Substitutions in a nanobody against a cyanobacterial glutaredoxin family protein

The target is a glutaredoxin family protein from Cyanophyceae: MKLILYTKPGCHLCEGLQEKLEQIQNDPESSCKFDLELRDITTREEWFLAYEYEVPVLFAAEETTTNGSKRQAEKPIPRPSPRIGVKKLEQMLQQYL

The starting nanobody, numbered sequentially along its chain: QVQLQESGGGLVQSGGSLRLSCAASRNDVDFIEMGWYRQAPGNQRELVASIAKDGRTRYVDSVKGRFTISRDIAENTVYLQMNSLNPEDTAVYYCKGITLRNGVLDYYWGKGTQVTVSS

The two are predicted to dock like this:
Amino acid sequence: MKLILYTKPGCHLCEGLQEKLEQIQNDPESSCKFDLELRDITTREEWFLAYEYEVPVLFAAEETTTNGSKRQAEKPIPRPSPRIGVKKLEQMLQQYL
Amino acid sequence: QVQLQESGGGLVQSGGSLRLSCAASRNDVDFIEMGWYRQAPGNQRELVASIAKDGRTRYVDSVKGRFTISRDIAENTVYLQMNSLNPEDTAVYYCKGITLRNGVLDYYWGKGTQVTVSS
Repeated sequence: MKLILYTKPGCHLCEGLQEKLEQIQNDPESSCKFDLELRDITTREEWFLAYEYEVPVLFAAEETTTNGSKRQAEKPIPRPSPRIGVKKLEQMLQQYL
Repeated sequence: QVQLQESGGGLVQSGGSLRLSCAASRNDVDFIEMGWYRQAPGNQRELVASIAKDGRTRYVDSVKGRFTISRDIAENTVYLQMNSLNPEDTAVYYCKGITLRNGVLDYYWGKGTQVTVSS
């Protein structure tokens, strides 16, 4: 599974969520196994247009095949509370595995 | 499902002009951005020009002053006017459309149209 996190420089809420995701990712005891892809919205205009006022935005991504072509299926993950604990965030992410 | 279809490619002599068109198969799809990319053999696909729904445009430096992007929002069509063509512009030109629906970005590509500029 891949997680996609849309961020921007200076976004403290983005930094906090990223840190928690990295703690889960780096915990050998965690059952949540994922790759984390960071997307800085300032590097692509369509990301900026879409998410400037929405960051942090989190997706779960899986590859699917449609008409013989591979496509990455992205499912939005609800924005967690800024105060969510790492353990609770991990439990929430399990719904998307 | 929306599909993008390019037209207007072909063979032209150096210094000539072409106008590319790209029509969406449906008018009820709202693109936040449309654009043109090109790919020459052995190269990666590169941006040529893009236009946002608000009319803001972007161009790669090599085409500034020679190419003009425009769109007809009502007809879901994007155009590329290509003037002063040179052999380095030879490539397959791809139309791209980007939608944003319920917070999800989706990307649409046309099949491409060949542009060949002879010396």

All structures and binding outcomes here are computed, and none has been measured.

The first step, E33Y/K96R, may make the binder more potent than the starting sequence, and it becomes the parent sequence. In CDR1, E33 puts a negative charge beside target E45 and E46, whereas Y33 packs against E45. Relief of that repulsion is a plausible reason, though the substitutions are not tested separately. In CDR3, K96 grazes target E46 and R96 holds no consistent contact.

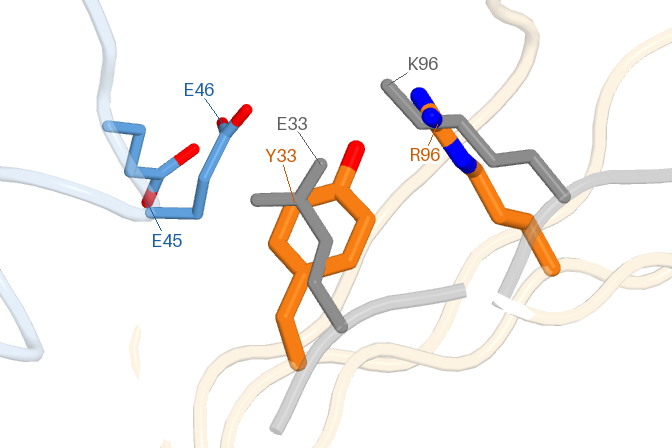
E33Y/K96R near target E45 and E46, with old side chains gray, new ones orange and target residues blue. Here and below, any dashes link polar atoms that lie close in one sampled model; the description keeps to bonds found in a majority of the models.

In the R101E/N102G variant, predicted recognition of the target is about equal to that of the parent sequence, which stays. Neither CDR3 position holds a contact beforehand, and afterwards G102 only brushes target P76. This probably explains why even a charge reversal is tolerated.

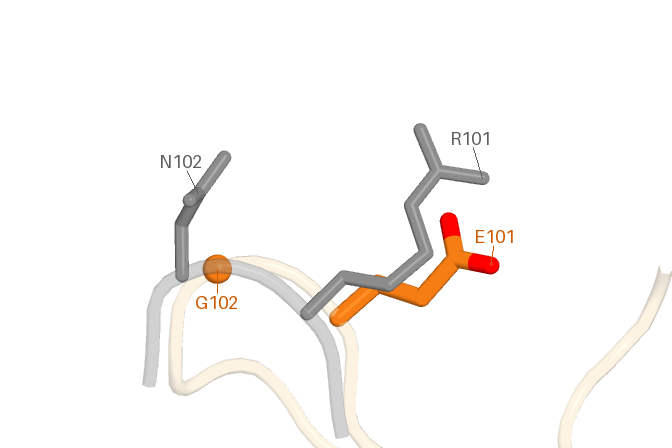
R101E/N102G, with no target residue near enough to draw.

I32H/S50N/V104W is predicted to be a much weaker binder and is dropped. In the parent sequence, I32 lightly touches target E46, L49 and A50, S50 grazes E45, and V104 rests against F59 and P76. Tryptophan may be too bulky there, but the variant cannot be reliably placed on the target, so the cause stays open.

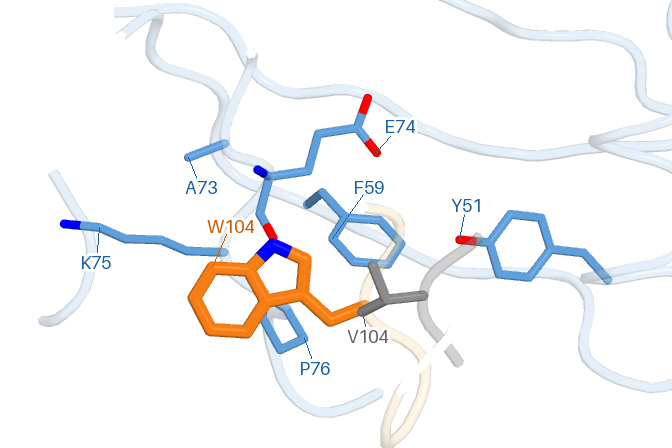
V104W with target Y51, F59, A73, E74, K75 and P76.

Applied to the parent sequence, I98V/R101E/N102G is roughly neutral for predicted binding and is not kept. V98 lies against target E46 as I98 does, and positions 101 and 102 behave as before, so the extra methyl group at 98 seems dispensable. Binder I32 and Y33 gain packing with target A50 and L49, and R96 gains a salt bridge to E46, without a net benefit.

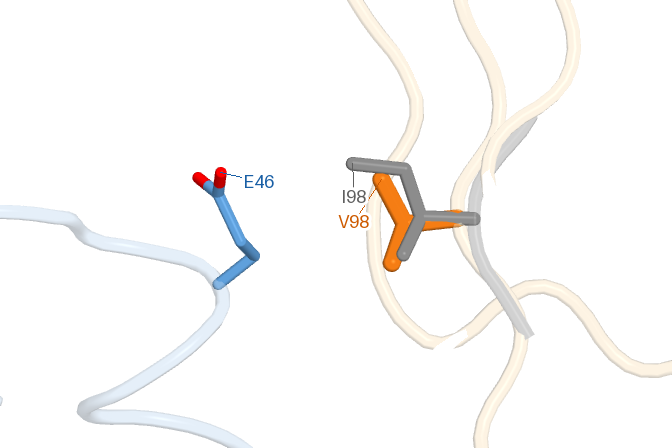
I98V beside target E46.

For I32F/I98L/Y107E, the prediction is greatly weakened binding, with no dependable pose, so it is discarded. Binder I98 and Y107 both pack against target E46 in the parent sequence, and Y107 also hydrogen bonds to it. A glutamate at 107 could repel E46, although the larger F32 and reshaped L98 may also matter.

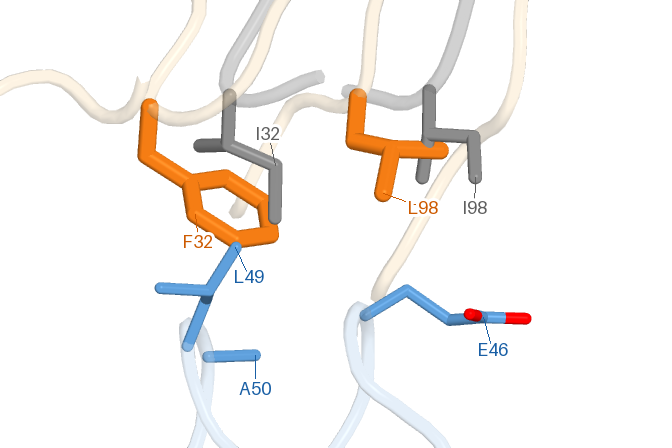
I32F and I98L with target E46, L49 and A50.

Compared with the parent sequence, I32V/R56K is judged far worse in predicted binding and is set aside. Binder I32 makes only light contacts, while R56 in CDR2 forms a salt bridge with target E45. Lysine keeps the charge and valine is just one carbon smaller, yet no credible pose emerges. The contacts do not explain so large an effect.

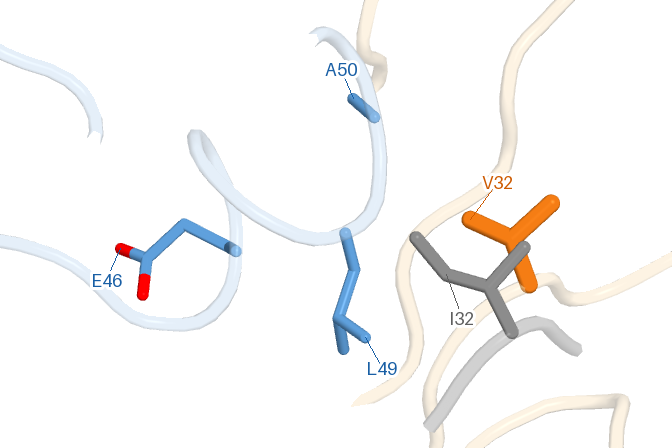
I32V with target E46, L49 and A50.

Y33N/G103V/L105T may leave the binder far less potent, and the parent sequence stays. Binder Y33 packs against target E45, the G103 backbone hydrogen bonds to Y51, and L105 covers A50 and Y51. Smaller polar residues at 33 and 105 would offer less packing surface, but without a trustworthy pose this is only an inference.

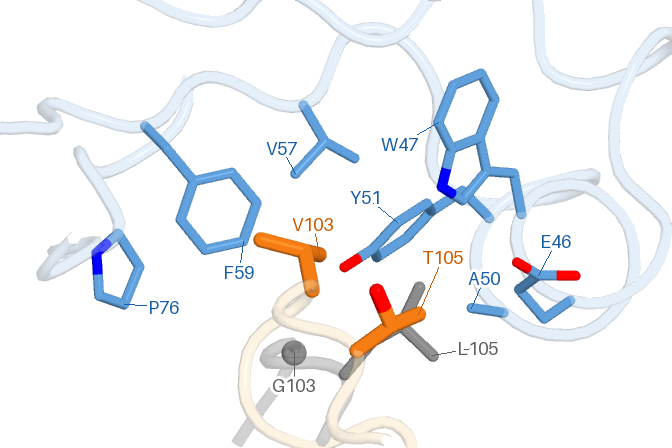
G103V and L105T, laid onto the earlier pose, with target E46, W47, A50, Y51, V57, F59 and P76.

With Y33S/L100P, predicted recognition is much poorer, and the variant is dropped for a binding mode that cannot be resolved. Serine gives up the ring that meets target E45. Proline replaces a leucine lying against target A50 and Y51, and it could also distort the CDR3 backbone.

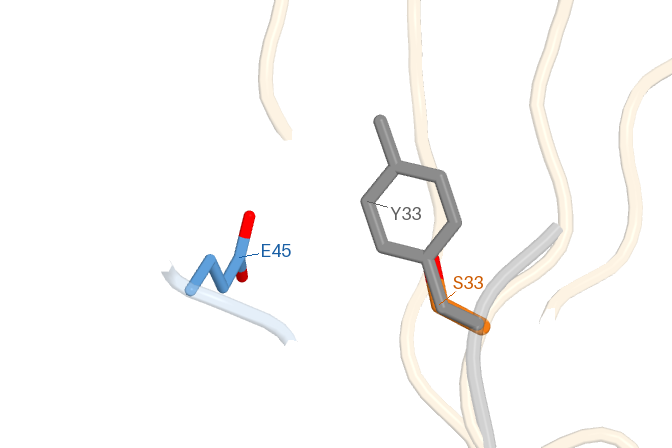
Y33S, laid onto the earlier pose, beside target E45.

R58H/I98G/Y107R is expected to be a far weaker binder and is not carried forward. It removes the arginine that pairs with target E45 and replaces two side chains packed against E46. No reliable pose results, so a positive charge at 107 does not appear sufficient to offset these changes.

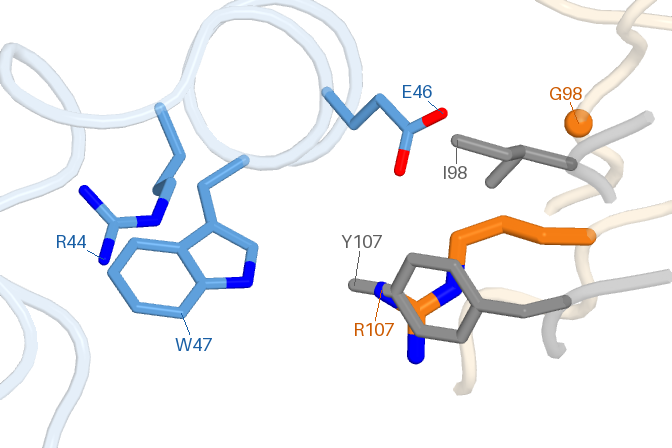
I98G and Y107R with target R44, E46 and W47.

G103I/Y107H is about neutral for predicted binding, so the parent sequence stands. I103 keeps the backbone hydrogen bond to target Y51 and adds packing with F59 and P76, while H107 loses tyrosine's hydrogen bond and only skims E46. Elsewhere, binder Y33 gains target L49 and R96 pairs with E46, but R58 loses its E45 salt bridge and V104 loses F59. Gains and losses may cancel.

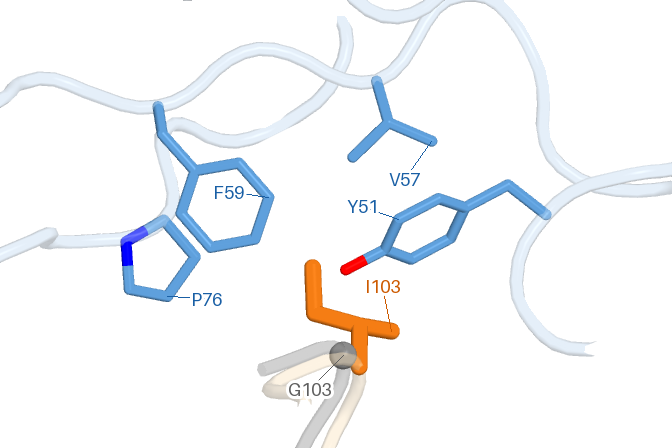
G103I with target Y51, V57, F59 and P76.

For Y33V/I98V/N102G, the prediction is greatly improved binding, and this becomes the parent sequence. V33 lightly touches target E45, E46 and L49 where tyrosine packs on E45. V98 still meets E46, and G102 has no consistent contact. Binder R96 gains the E46 salt bridge, while A52 loses L49. The other two substitutions are neutral earlier alongside R101E, which points to Y33V without isolating it. A compact side chain may fit this helix better, though the contacts hardly explain the size of the gain.

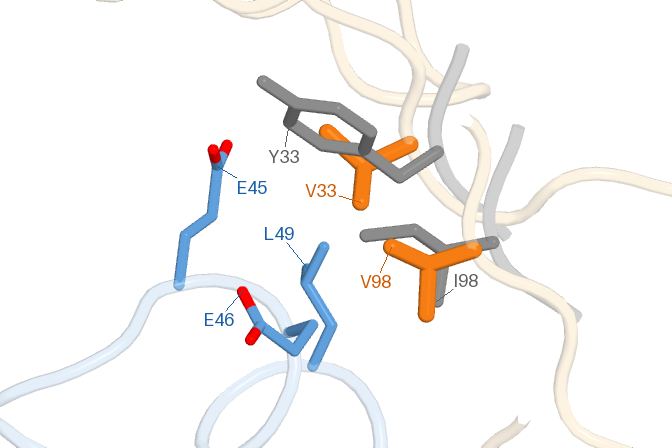
Y33V and I98V with target E45, E46 and L49.

Against this new parent sequence, G103Y/Y107N is judged far worse in predicted binding and is discarded. Y103 keeps its backbone bond, packs against target Y51, E54 and V57, and hydrogen bonds to E54, while binder A52 regains L49. N107, however, loses the packing on target E46 and the hydrogen bonds to E46 and W47. That loss probably outweighs the additions.

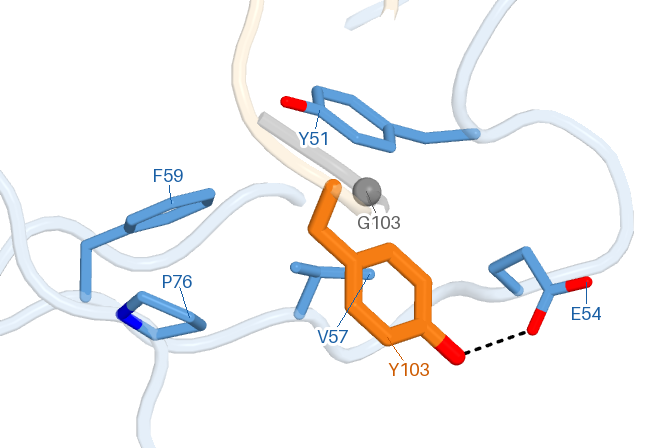
G103Y with target Y51, E54, V57, F59 and P76.

R56K/Y107T may render the binder much less potent, and it is not kept. Neither new residue holds a contact, and the binder moves on the target. R56 only grazes target L49 in this parent sequence, so losing Y107's grip on E46 and W47 is the likelier cause, though R56K also figures in an earlier large decline.

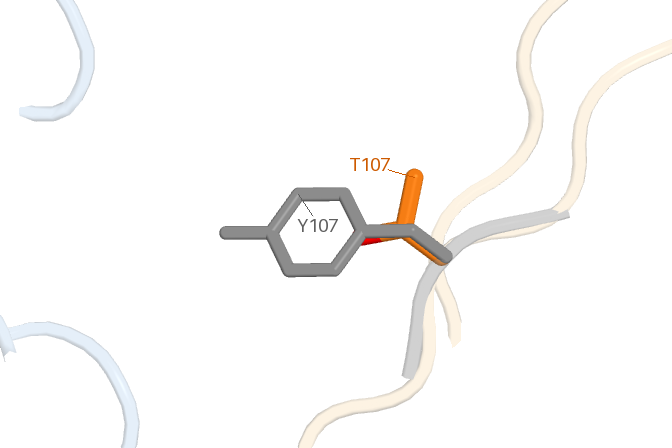
Y107T, with the old binder laid onto the new pose and no target residue near enough to draw.

In the L100I/G103S variant, predicted recognition is far poorer, so the parent sequence stays. I100 still packs against target A50, and S103 keeps the backbone bond to Y51. Binder I32 gains packing with target E46, but S50 loses its hydrogen bond to E45 and L105 loses W47. The local contacts do not account for the decline, which may reflect a subtle change in loop shape.

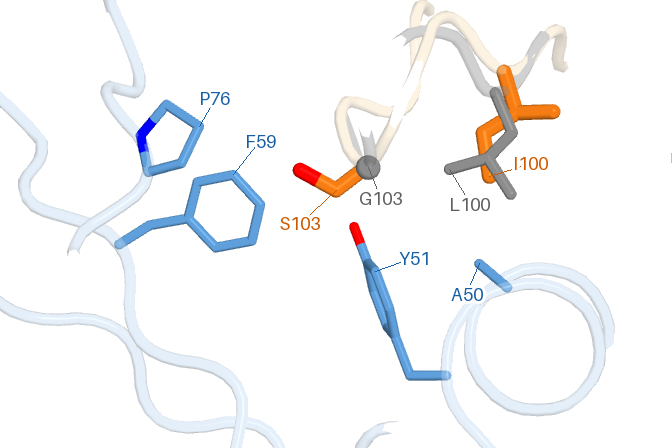
L100I/G103S with target A50, Y51, F59 and P76.

S50G/V98L/L105Q is predicted to be a weaker binder and is dropped. G50 loses the hydrogen bond to target E45, and L98 only brushes E46 and A50. Whereas L105 packs against target E46, W47, A50 and Y51, Q105 hydrogen bonds to Y6, Y51 and E74 and lies against F59. The pose changes, bringing binder I32, V33 and L47 against target Y51, A50 and E45, while L100, G103 and V104 lose their contacts. The new arrangement apparently does not repay the lost CDR3 packing.

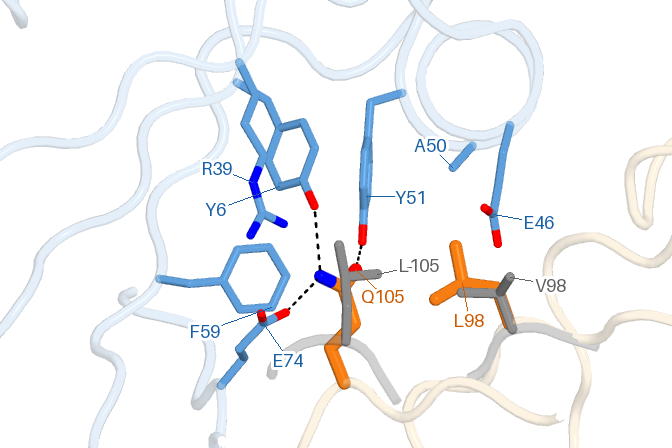
V98L and L105Q, with the old binder laid onto the new pose, near target Y6, R39, E46, A50, Y51, F59 and E74.

Applied to the parent sequence, V33I/G103L favors predicted binding and is carried forward. I33 turns valine's light touches into packing against target E45, E46 and L49. L103 keeps the backbone bond to Y51 and adds packing with Y51 and E54, although binder L105 loses W47. Both substitutions add nonpolar surface, and either may drive the gain.

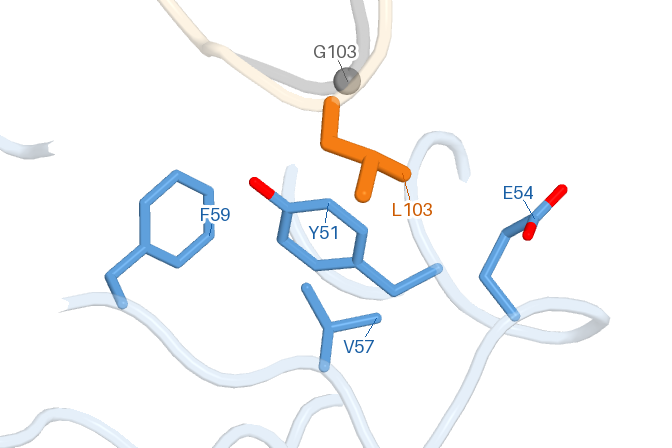
G103L with target Y51, E54, V57 and F59.

For R96H/L103D/L105I, the prediction is greatly weakened binding, and the parent sequence stays. H96 loses the salt bridge to target E46. D103 retains the backbone bond but trades packing for a negative charge near target E54, and binder S50 loses its bond to E45. I105 keeps leucine's contacts and adds W47, so the charge changes are the likelier culprits.

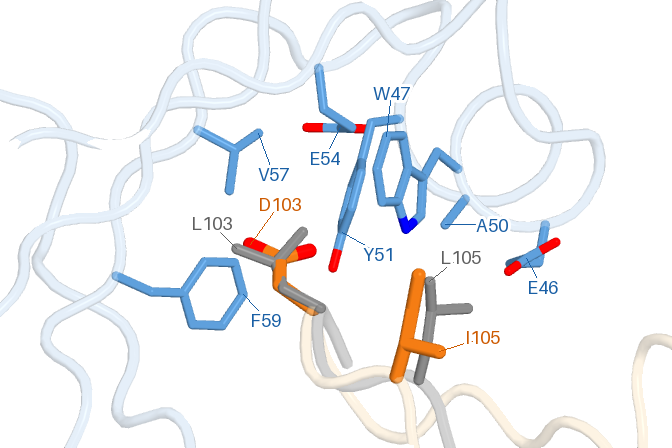
L103D and L105I with target E46, W47, A50, Y51, E54, V57 and F59.

The best design overall carries E33I/K96R/I98V/N102G/G103L and is predicted to bind far better than the start, with a confidently modelled interface: QVQLQESGGGLVQSGGSLRLSCAASRNDVDFIIMGWYRQAPGNQRELVASIAKDGRTRYVDSVKGRFTISRDIAENTVYLQMNSLNPEDTAVYYCRGVTLRGLVLDYYWGKGTQVTVSS

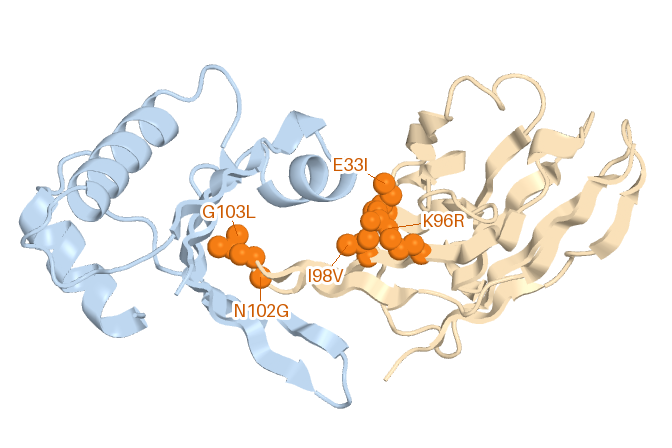
The final complex, with the target pale blue, the binder pale orange and side chains that differ from the start as orange spheres.

The predictions favor a binder that covers the target's helical stretch from E45 to Y51 with aliphatic side chains and gives its glutamates polar partners. Binder I33 packs against target E45, E46 and L49, V98 against E46, L100 against A50, and L105 against E46, A50 and Y51. L103 reaches Y51 and E54 while its backbone bonds to Y51, and V104 rests on P76. Target E45 takes a hydrogen bond from binder S50 and packing from R58, while E46 pairs with R96. Tyrosine is favored at 107, where it bonds to target E46 and W47. Positions 101 and 102 appear tolerant.

The predictions argue against acidic residues facing target E45, E46 or E54, small polar residues at binder positions 33, 105 or 107, and disturbing I32. These cautions come from combined substitutions, so they are weaker evidence about any single position.